Fitting an antibody Fv to a DUF4936 protein

A binder at this site had to pair with charged and polar side chains while also covering small nonpolar patches, on a surface built from a helix and its neighbouring loops and strands. The target was a DUF4936 domain-containing protein from unclassified Burkholderiales. All structures and effects on binding here were computed, so they are plausible guesses and not measurements.

Target sequence: MFIYFRLTGSRATEALQRLGAMQADLRARHPGLTARLLARTDSQDSTEPTWMEVYEHAHGLSEAFLADLRAAVQALPAGLIGPRHTESFAEFRLPTGHAT

Starting Fv: VH: DVKLQESGGGLVQPGGSLKLSCAASGFTIREDLMSWVRQTPEKRLEWVAYILPNSGYTYYPDTVKGRFTISRDNAKNTLYLQMNSLKEDTAMYYCARDNVWSPYYFGMDVWGAGTTVTVSS VL: DIQMTQSPSSLSASLGGKVTITCKASQDINKSLAWYQHKPGKGPRLLIHYASTLVPGIPSRFSGSGSGRDYSFSISNLEPEDIATYYCLQSYEGYTFGGGTKLEIK

The predicted pose of the binder on its target:
């Protein structure tokens, strides 16, 4: 699951701390969860950067996780980040290269 | 084993320029938020720049914006602060690693010993 | 720009006693506040983050509390090693340190 949003650059440190804490808590409550936070690097707008949350689980994202994520996002400070745009994807099973 | 070491401080004239360096060992600076913080002669601490992990996004307070530039050379594992148009900038300058990825705490948890910059005619 | 007003600027206290330091923000910073200890000749030491969370390895005699604009930091059972200057730091928007509090033992 990929979620992108924009934010005011002056809030970047606060956003890292809050989203980092949120993802750490979600990882602790959901064993096997992959949670990542990415920054777009090909944008010219340094005053409103674009970031992305990535959530993955080997067996798919559970309804319990989705409920916890929704509640955690609602607990974020108002206006910390812009509107979140959620995109869900299924992975193709491609050859992974050498397994050594 | 995690260490930061600042260098490049010295005496500089008003309007002059100086470039500070901060050598990191025991960790990779690309993957961490890095900051410069200064202590004034009045013993106040002032944050002067940070650079985000990986992306290289930078932020400055209005007091130094447009005059100071934070950068890093990932190949040399070194953080820089380019200071131009120096004026009321006399201070001890520290570099710091900001821990934003720990599950247990956030904040500047590794600091150097500092390097002194004196702006005088 | 967020201003941080730290009080008092200096403290004098006895060993084994308790001291309290306050920081007031110019706006709500939603607990995005840390406390640092600074001793001469060394870089600052992070004690508390997110207003009240102790950093691993920091003694439990250090504590923090607060929300909104108003935050407090306390040291119980004062020890000689606690002689230092203490700073709050807001991280809500940019970084702003409080003016510092110099702690002395009388």
């Amino acid at each position: 699951m990929f979620i992108y949003f924009r934010l005011t650059g002056s809030r970047a440190t606060e956003a890292l701390q809050r989203l980092g804490a949120m993802q750490a808590d979600l990882r602790a409550r959901h064993p096997g969860l992959t949670a990542r936070l990415l920054a777009r690097t090909d944008s010219q707008d340094s005053t409103e950067p674009t970031w992305m949350e990535v959530y993955e689980h080997a067996h798919g994202l559970s309804e319990a996780f989705l409920a916890d994520l929704r509640a955690a996002v609602q607990a974020l400070p108002a206006g910390l980040i812009g509107p979140r745009h959620t995109e869900s994807f299924a992975e193709f099973r491609l050859p992974t290269g050498h397994a050594t | 084993d995690v260490k930061l070491q600042e260098s490049g401080g010295g005496l500089v004239q008003p309007g002059g320029s100086l470039k500070l360096s901060c050598a990191a060992s025991g960790f990779t600076i690309r993957e961490d938020l890095m900051s410069w913080v200064r202590q004034t002669p009045e013993k106040r601490l002032e944050w002067v720049a940070y650079i985000l992990p990986n992306s290289g996004y930078t932020y400055y307070p209005d007091t130094v914006k447009g005059r100071f530039t934070i950068s890093r050379d990932n190949a040399k594992n070194t953080l820089y602060l380019q200071m131009n148009s120096l004026k009321e900038d006399t201070a001890m300058y520290y570099c710091a690693r900001d821990n934003v990825w720990s599950p247990y705490y956030f904040g500047m948890d590794v600091w150097g010993a500092g390097t002194t910059v004196t702006v005088s005619s | 720009d967020i201003q941080m007003t730290q009080s008092p600027s200096s403290l004098s206290a006895s060993l084994g006693g308790k001291v309290t330091i306050t920081c007031k923000a110019s706006q709500d910073i939603n607990k995005s506040l840390a406390w640092y200890q600074h001793k001469p000749g060394k870089g600052p030491r992070l004690l508390i983050h997110y207003a009240s969370t102790l950093v691993p390895g920091i003694p439990s005699r250090f504590s923090g509390s607060g929300s909104g604009r108003d935050y407090s930091f306390s040291i119980s059972n004062l020890e000689p090693e606690d002689i230092a200057t203490y700073y709050c730091l807001q991280s809500y928007e940019g970084y702003t340190f409080g003016g510092g509090t110099k702690l002395e033992i009388k």

Binder residues are marked HC (heavy chain) or LC (light chain), and unmarked residues belong to the target. Numbering is sequential along each chain.

At the start, the light chain handled most of the polar chemistry, hydrogen bonding to S10, R11, E14 and R18. The heavy chain supplied much of the packing, with HC L52 against A12, HC P53 and HC W101 against L16, and HC F106 across Q17 and A21. Each step altered the best design so far, called the incumbent.

Step 1 made the substitution HC F106Y, and predicted affinity decreased. The phenylalanine in CDR-H3 had rested on Q17 and A21. Tyrosine added only a hydroxyl, but the variant could not be placed reliably on the target, leaving no contacts to explain the loss.

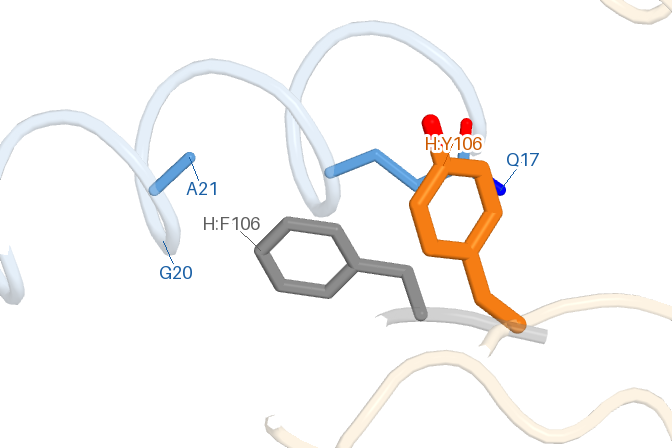
HC F106Y beside Q17, G20 and A21, with the old side chain gray, the new one orange and target residues blue. In every panel, a dashed line is a polar contact in that particular model; the discussion ignores those that don't recur across predictions.

Step 2 combined LC Y50L with LC S91L and underperformed in silico. LC Y50, in CDR-L2, had both lain against R18 and hydrogen bonded to it, while LC S91 had only grazed T13, E14 and Q17. The new binding geometry was uncertain. Losing the tyrosine or crowding the helix with leucine could have been responsible.

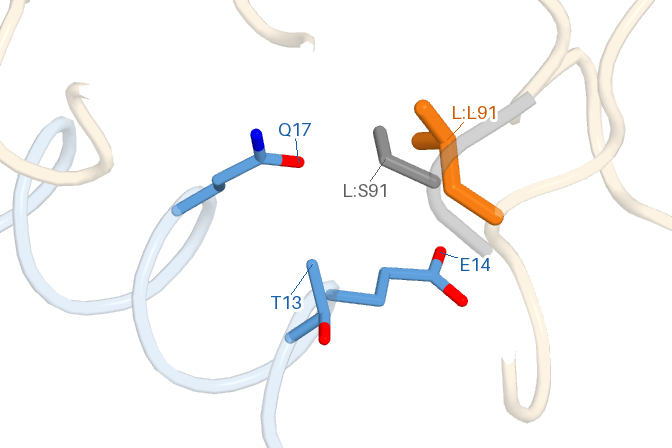
LC S91L with target T13, E14 and Q17.

Step 3, HC P103L, left predicted affinity essentially unchanged. Leucine in CDR-H3 settled against A24, which proline had scarcely reached, and HC Y57 gained a hydrogen bond to the R40 backbone. The added contacts brought no clear benefit, and the substitution was not kept.

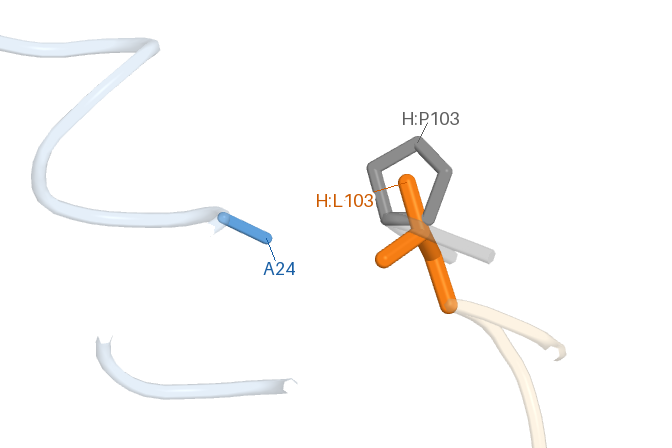
HC P103L next to target A24.

Step 4 paired HC F106W with LC E93Q and roughly matched the incumbent in silico. Tryptophan covered Q17 and A21 as phenylalanine had, and glutamine kept glutamate's hydrogen bond to S10 and its packing against S10 and R11. A negative charge there therefore seemed dispensable. The starting design remained the incumbent.

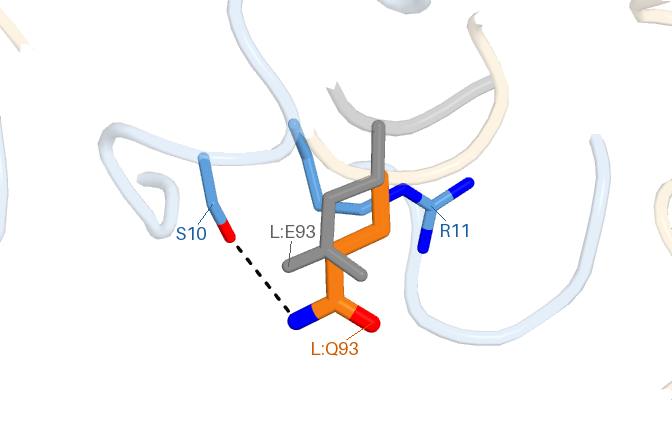
LC E93Q with target S10 and R11.

Step 5 introduced HC G56P, HC V100P, HC F106Y and LC E93D, and predicted affinity increased. HC P56 met T41, where glycine had made no steady contact, and HC P100 pressed on L16, which valine had only brushed. Proline offers a nonpolar ring and restricts the backbone, either of which may have helped. HC Y106 kept Q17 but lost A21, while the shorter LC D93 still bonded to S10 and touched R11. No single substitution could take the credit, although the tyrosine that had been unfavorable alone was tolerated in this company. All four were carried forward.

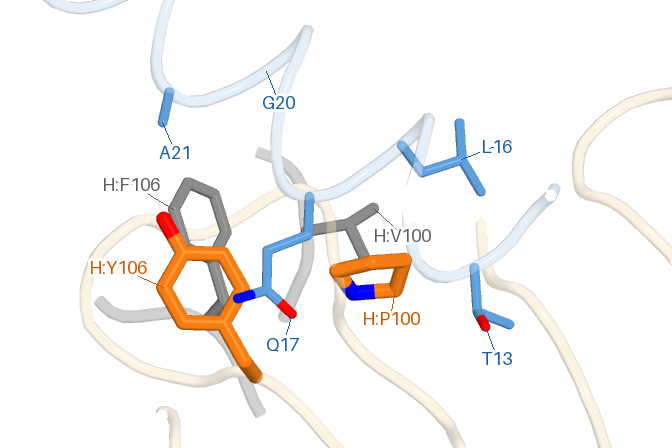
HC F106Y and HC V100P with target T13, L16, Q17, G20 and A21.

With HC Y57R and LC N30S in step 6, predicted affinity decreased sharply. HC Y57, in CDR-H2, had lain against S46 and P49 and bonded to the R40 backbone. LC N30 had bonded to R18 through its own backbone, which serine could in principle also do. That cast suspicion on trading an aromatic ring for a flexible cation, but there was no dependable structure to confirm it.

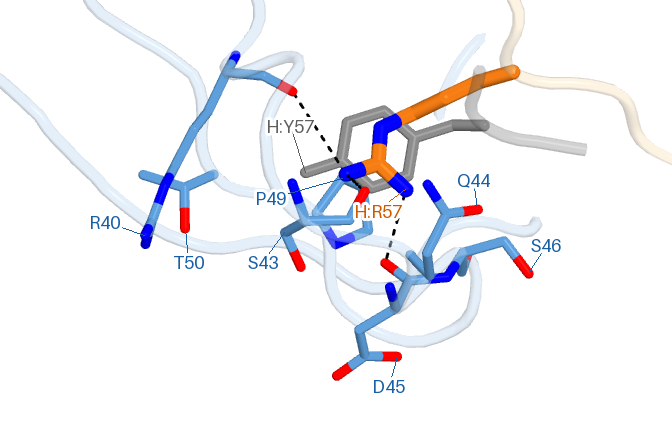
HC Y57R by target loop residues including R40, D45, S46 and P49.

Step 7 tried HC L52N and HC S55F, which underperformed badly in silico. Leucine had covered A12, and serine had sat at the fringe of A39 and T41. The variant's position was unresolved. A polar amide may have suited the alanine methyl poorly, or phenylalanine may have been too bulky.

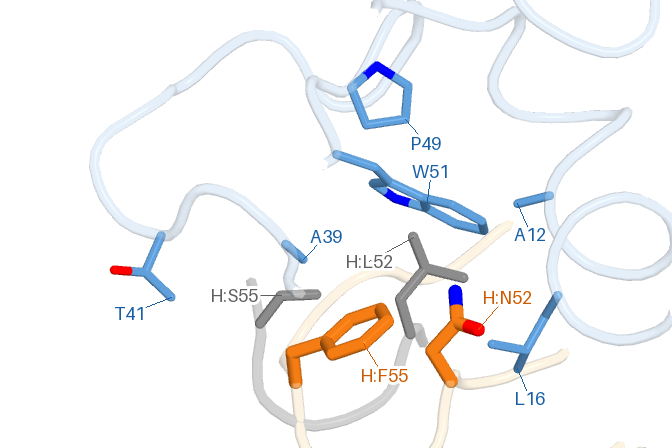
HC L52N and HC S55F with target A12, L16, A39, T41, P49 and W51.

In step 8, LC S32N alone decreased predicted affinity. This CDR-L1 serine had hydrogen bonded to E14 and R18. Asparagine can form such bonds too, and without a trustworthy model of the complex, the cause stayed unclear.

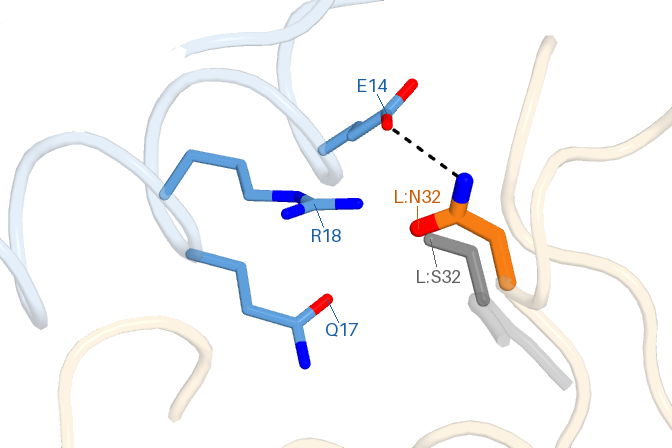
LC S32N near target E14, Q17 and R18.

Step 9, HC D98L, underperformed the incumbent in silico. The CDR-H3 aspartate had hardly touched T13. Leucine packed against Q17, but HC Y59 lost its contact with S10. The aspartate may have helped shape the loop in a way that its target contacts did not reveal.

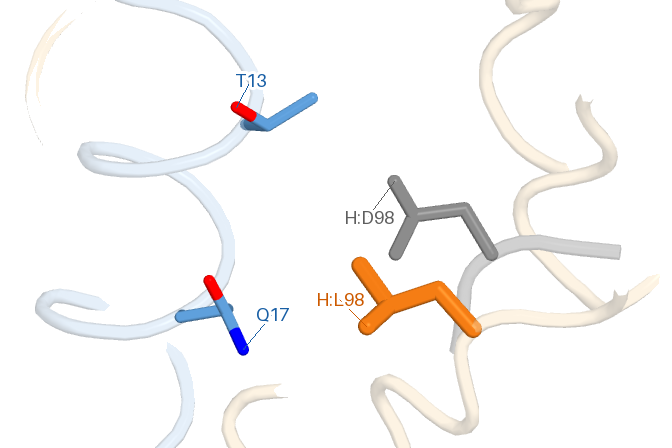
HC D98L with target T13 and Q17.

Step 10, LC G94F, outperformed the incumbent in silico and replaced it. The backbone-to-backbone hydrogen bond between this CDR-L3 position and S10 survived, and the new residue also packed against S10, perhaps sheltering that bond from water. Elsewhere, HC Y59 exchanged its S10 contact for a hydrogen bond to the S46 backbone, and HC Y50 lost one to the G9 backbone. As the only substitution, the phenylalanine could be credited with the net gain.

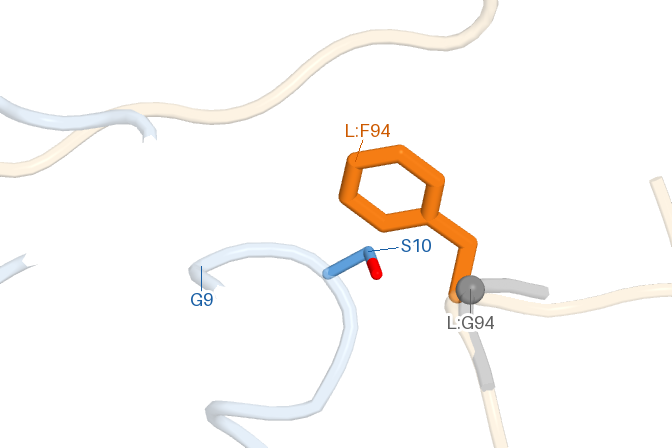
LC G94F beside target G9 and S10.

Step 11 brought together HC S55T and LC S32N, and predicted affinity increased. Threonine just reached A39, where serine had made no lasting contact. LC N32 kept the hydrogen bond to E14 and added packing against it, while LC D93 slipped off R11. By this stage LC S32 had been bonding only to E14, so replacing it may have cost less than in step 8, though the threonine could also have made the difference. Both substitutions were kept.

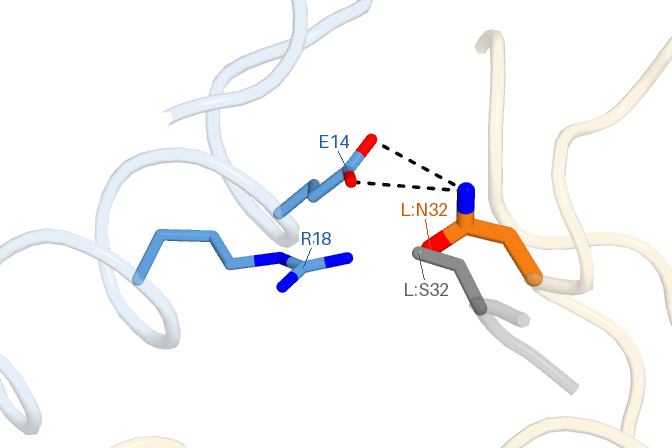
LC S32N with target E14 and R18.

HC N54D and HC Y105S, in step 12, made no appreciable difference to predicted affinity. Neither position engaged the target steadily before or after. Packing of HC Y50 on T13 and of LC N32 on E14 disappeared without evident cost, and the incumbent stayed.

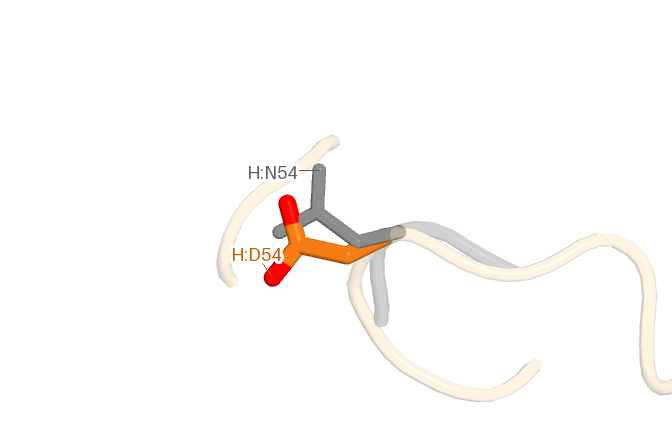
HC N54D, with no target residue close enough to be drawn.

Step 13 combined HC Y57D, HC P100L, LC Y92D and LC F94G, and predicted affinity decreased steeply. The replaced residues had touched widely spread parts of the site: HC Y57 at A39, R40, S46 and P49, HC P100 at L16, LC Y92 at R11, and LC F94 at S10. No reliable arrangement emerged for the variant. Removing so much aromatic surface was a plausible cause, but the blame could not be divided.

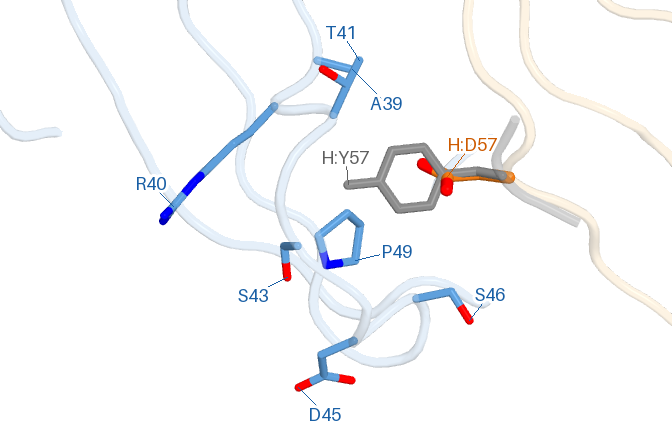
HC Y57D among target residues including A39, R40, D45, S46 and P49.

Step 14 made HC Y104L and HC Y105S, and the variant outperformed the incumbent in silico. Neither CDR-H3 position held a steady target contact in either form. Nearby, HC Y106 gained a hydrogen bond to the Q17 backbone, while HC Y50 and LC Y95 stopped packing against T13. The benefit was presumably indirect, with smaller side chains letting the loop settle differently. Both were carried forward.

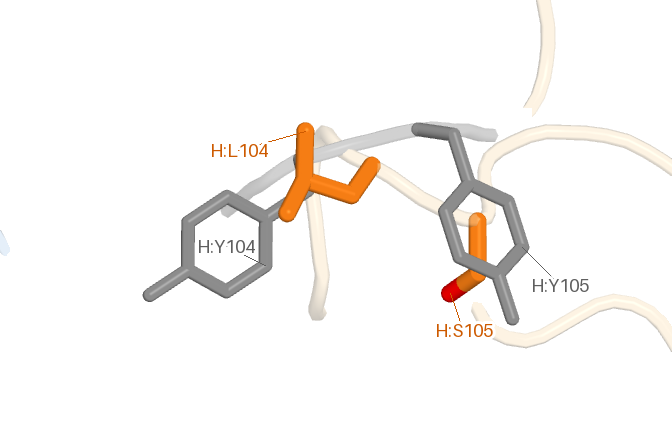
HC Y104L and HC Y105S, with no target residue near enough to show.

Step 15, comprising HC Y50K, HC D98N, LC Y50F and LC F94R, underperformed by a wide margin in silico. HC K50 gained a hydrogen bond to T13, HC N98 stayed peripheral, and LC R94 preserved the S10 contacts. LC F50 still lay against R18 but, lacking a hydroxyl, no longer bonded to it. HC Y57 also lost its packing on R40, and HC Y106 its bond to Q17. These losses, or the added positive charge facing an arginine-bearing site, may have outweighed the new bond.

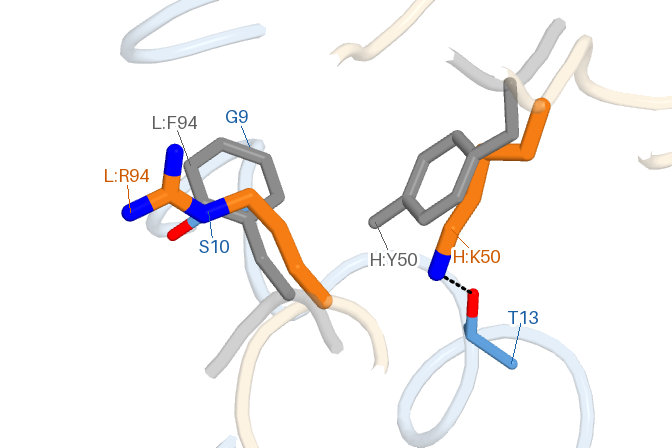
LC F94R and HC Y50K with target G9, S10 and T13.

After HC Y57F and HC D98R in step 16, predicted affinity decreased. Phenylalanine stayed against A39, R40 and S46 and traded P49 for T41, but could not make tyrosine's bond to the R40 backbone. Arginine bonded to Q17, while HC Y106 lost its own bond there. New T13 contacts from HC Y50, LC S91 and LC Y95 did not compensate, suggesting that the lost bonds to the target backbone mattered more.

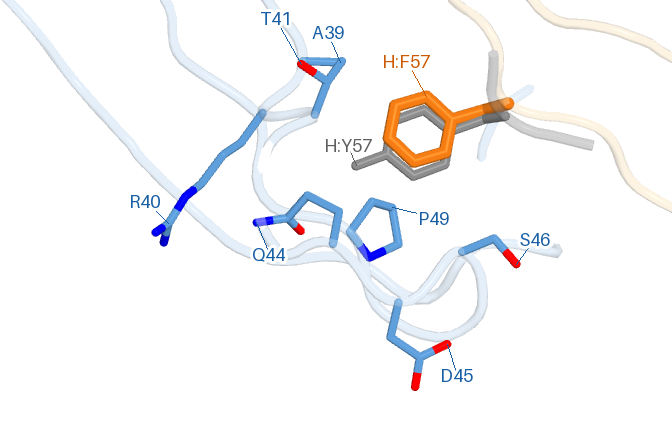
HC Y57F with target residues including A39, R40, T41, S46 and P49.

The best design overall came from step 14. It far outperformed the start in silico and had a confidently predicted interface. It carried HC S55T, HC G56P, HC V100P, HC Y104L, HC Y105S, HC F106Y, LC S32N, LC E93D and LC G94F.

Final Fv: VH: DVKLQESGGGLVQPGGSLKLSCAASGFTIREDLMSWVRQTPEKRLEWVAYILPNTPYTYYPDTVKGRFTISRDNAKNTLYLQMNSLKEDTAMYYCARDNPWSPLSYGMDVWGAGTTVTVSS VL: DIQMTQSPSSLSASLGGKVTITCKASQDINKNLAWYQHKPGKGPRLLIHYASTLVPGIPSRFSGSGSGRDYSFSISNLEPEDIATYYCLQSYDFYTFGGGTKLEIK

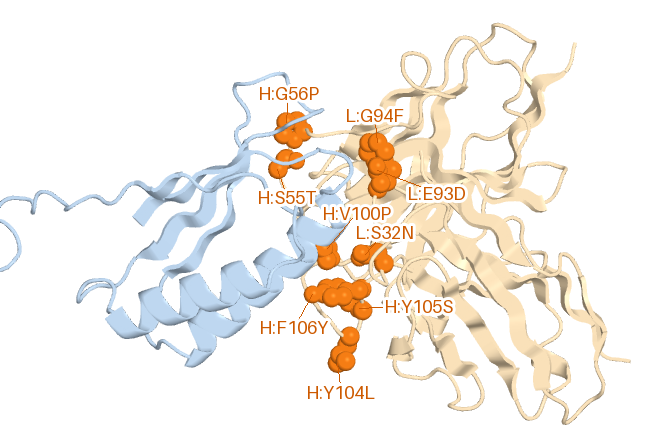
The final complex, with the target pale blue, the binder pale orange and side chains that differ from the start as orange spheres.

On the heavy chain, the predictions favored nonpolar cover for the helix: HC L52 on A12, and HC P53, HC P100 and HC W101 around L16, with HC P56 on nearby T41. They also favored tyrosines that could both pack and bond to the target backbone, namely HC Y57 at R40, HC Y59 at S46 and HC Y106 at Q17. On the light chain, they favored aromatic residues at LC Y50 for R18, LC Y92 for R11 and LC F94 for S10, alongside short polar partners, LC N32 for E14 and LC D93 for S10.

The predictions argued against replacing HC D98 and, on the evidence of combined substitutions only, against removing the contacting aromatic rings or their hydroxyls, making HC L52 polar, putting a bulky ring at HC position 55 or adding positive charge. HC Y106 and LC N32 appeared in improved designs only alongside other changes, so neither should be assumed to help alone.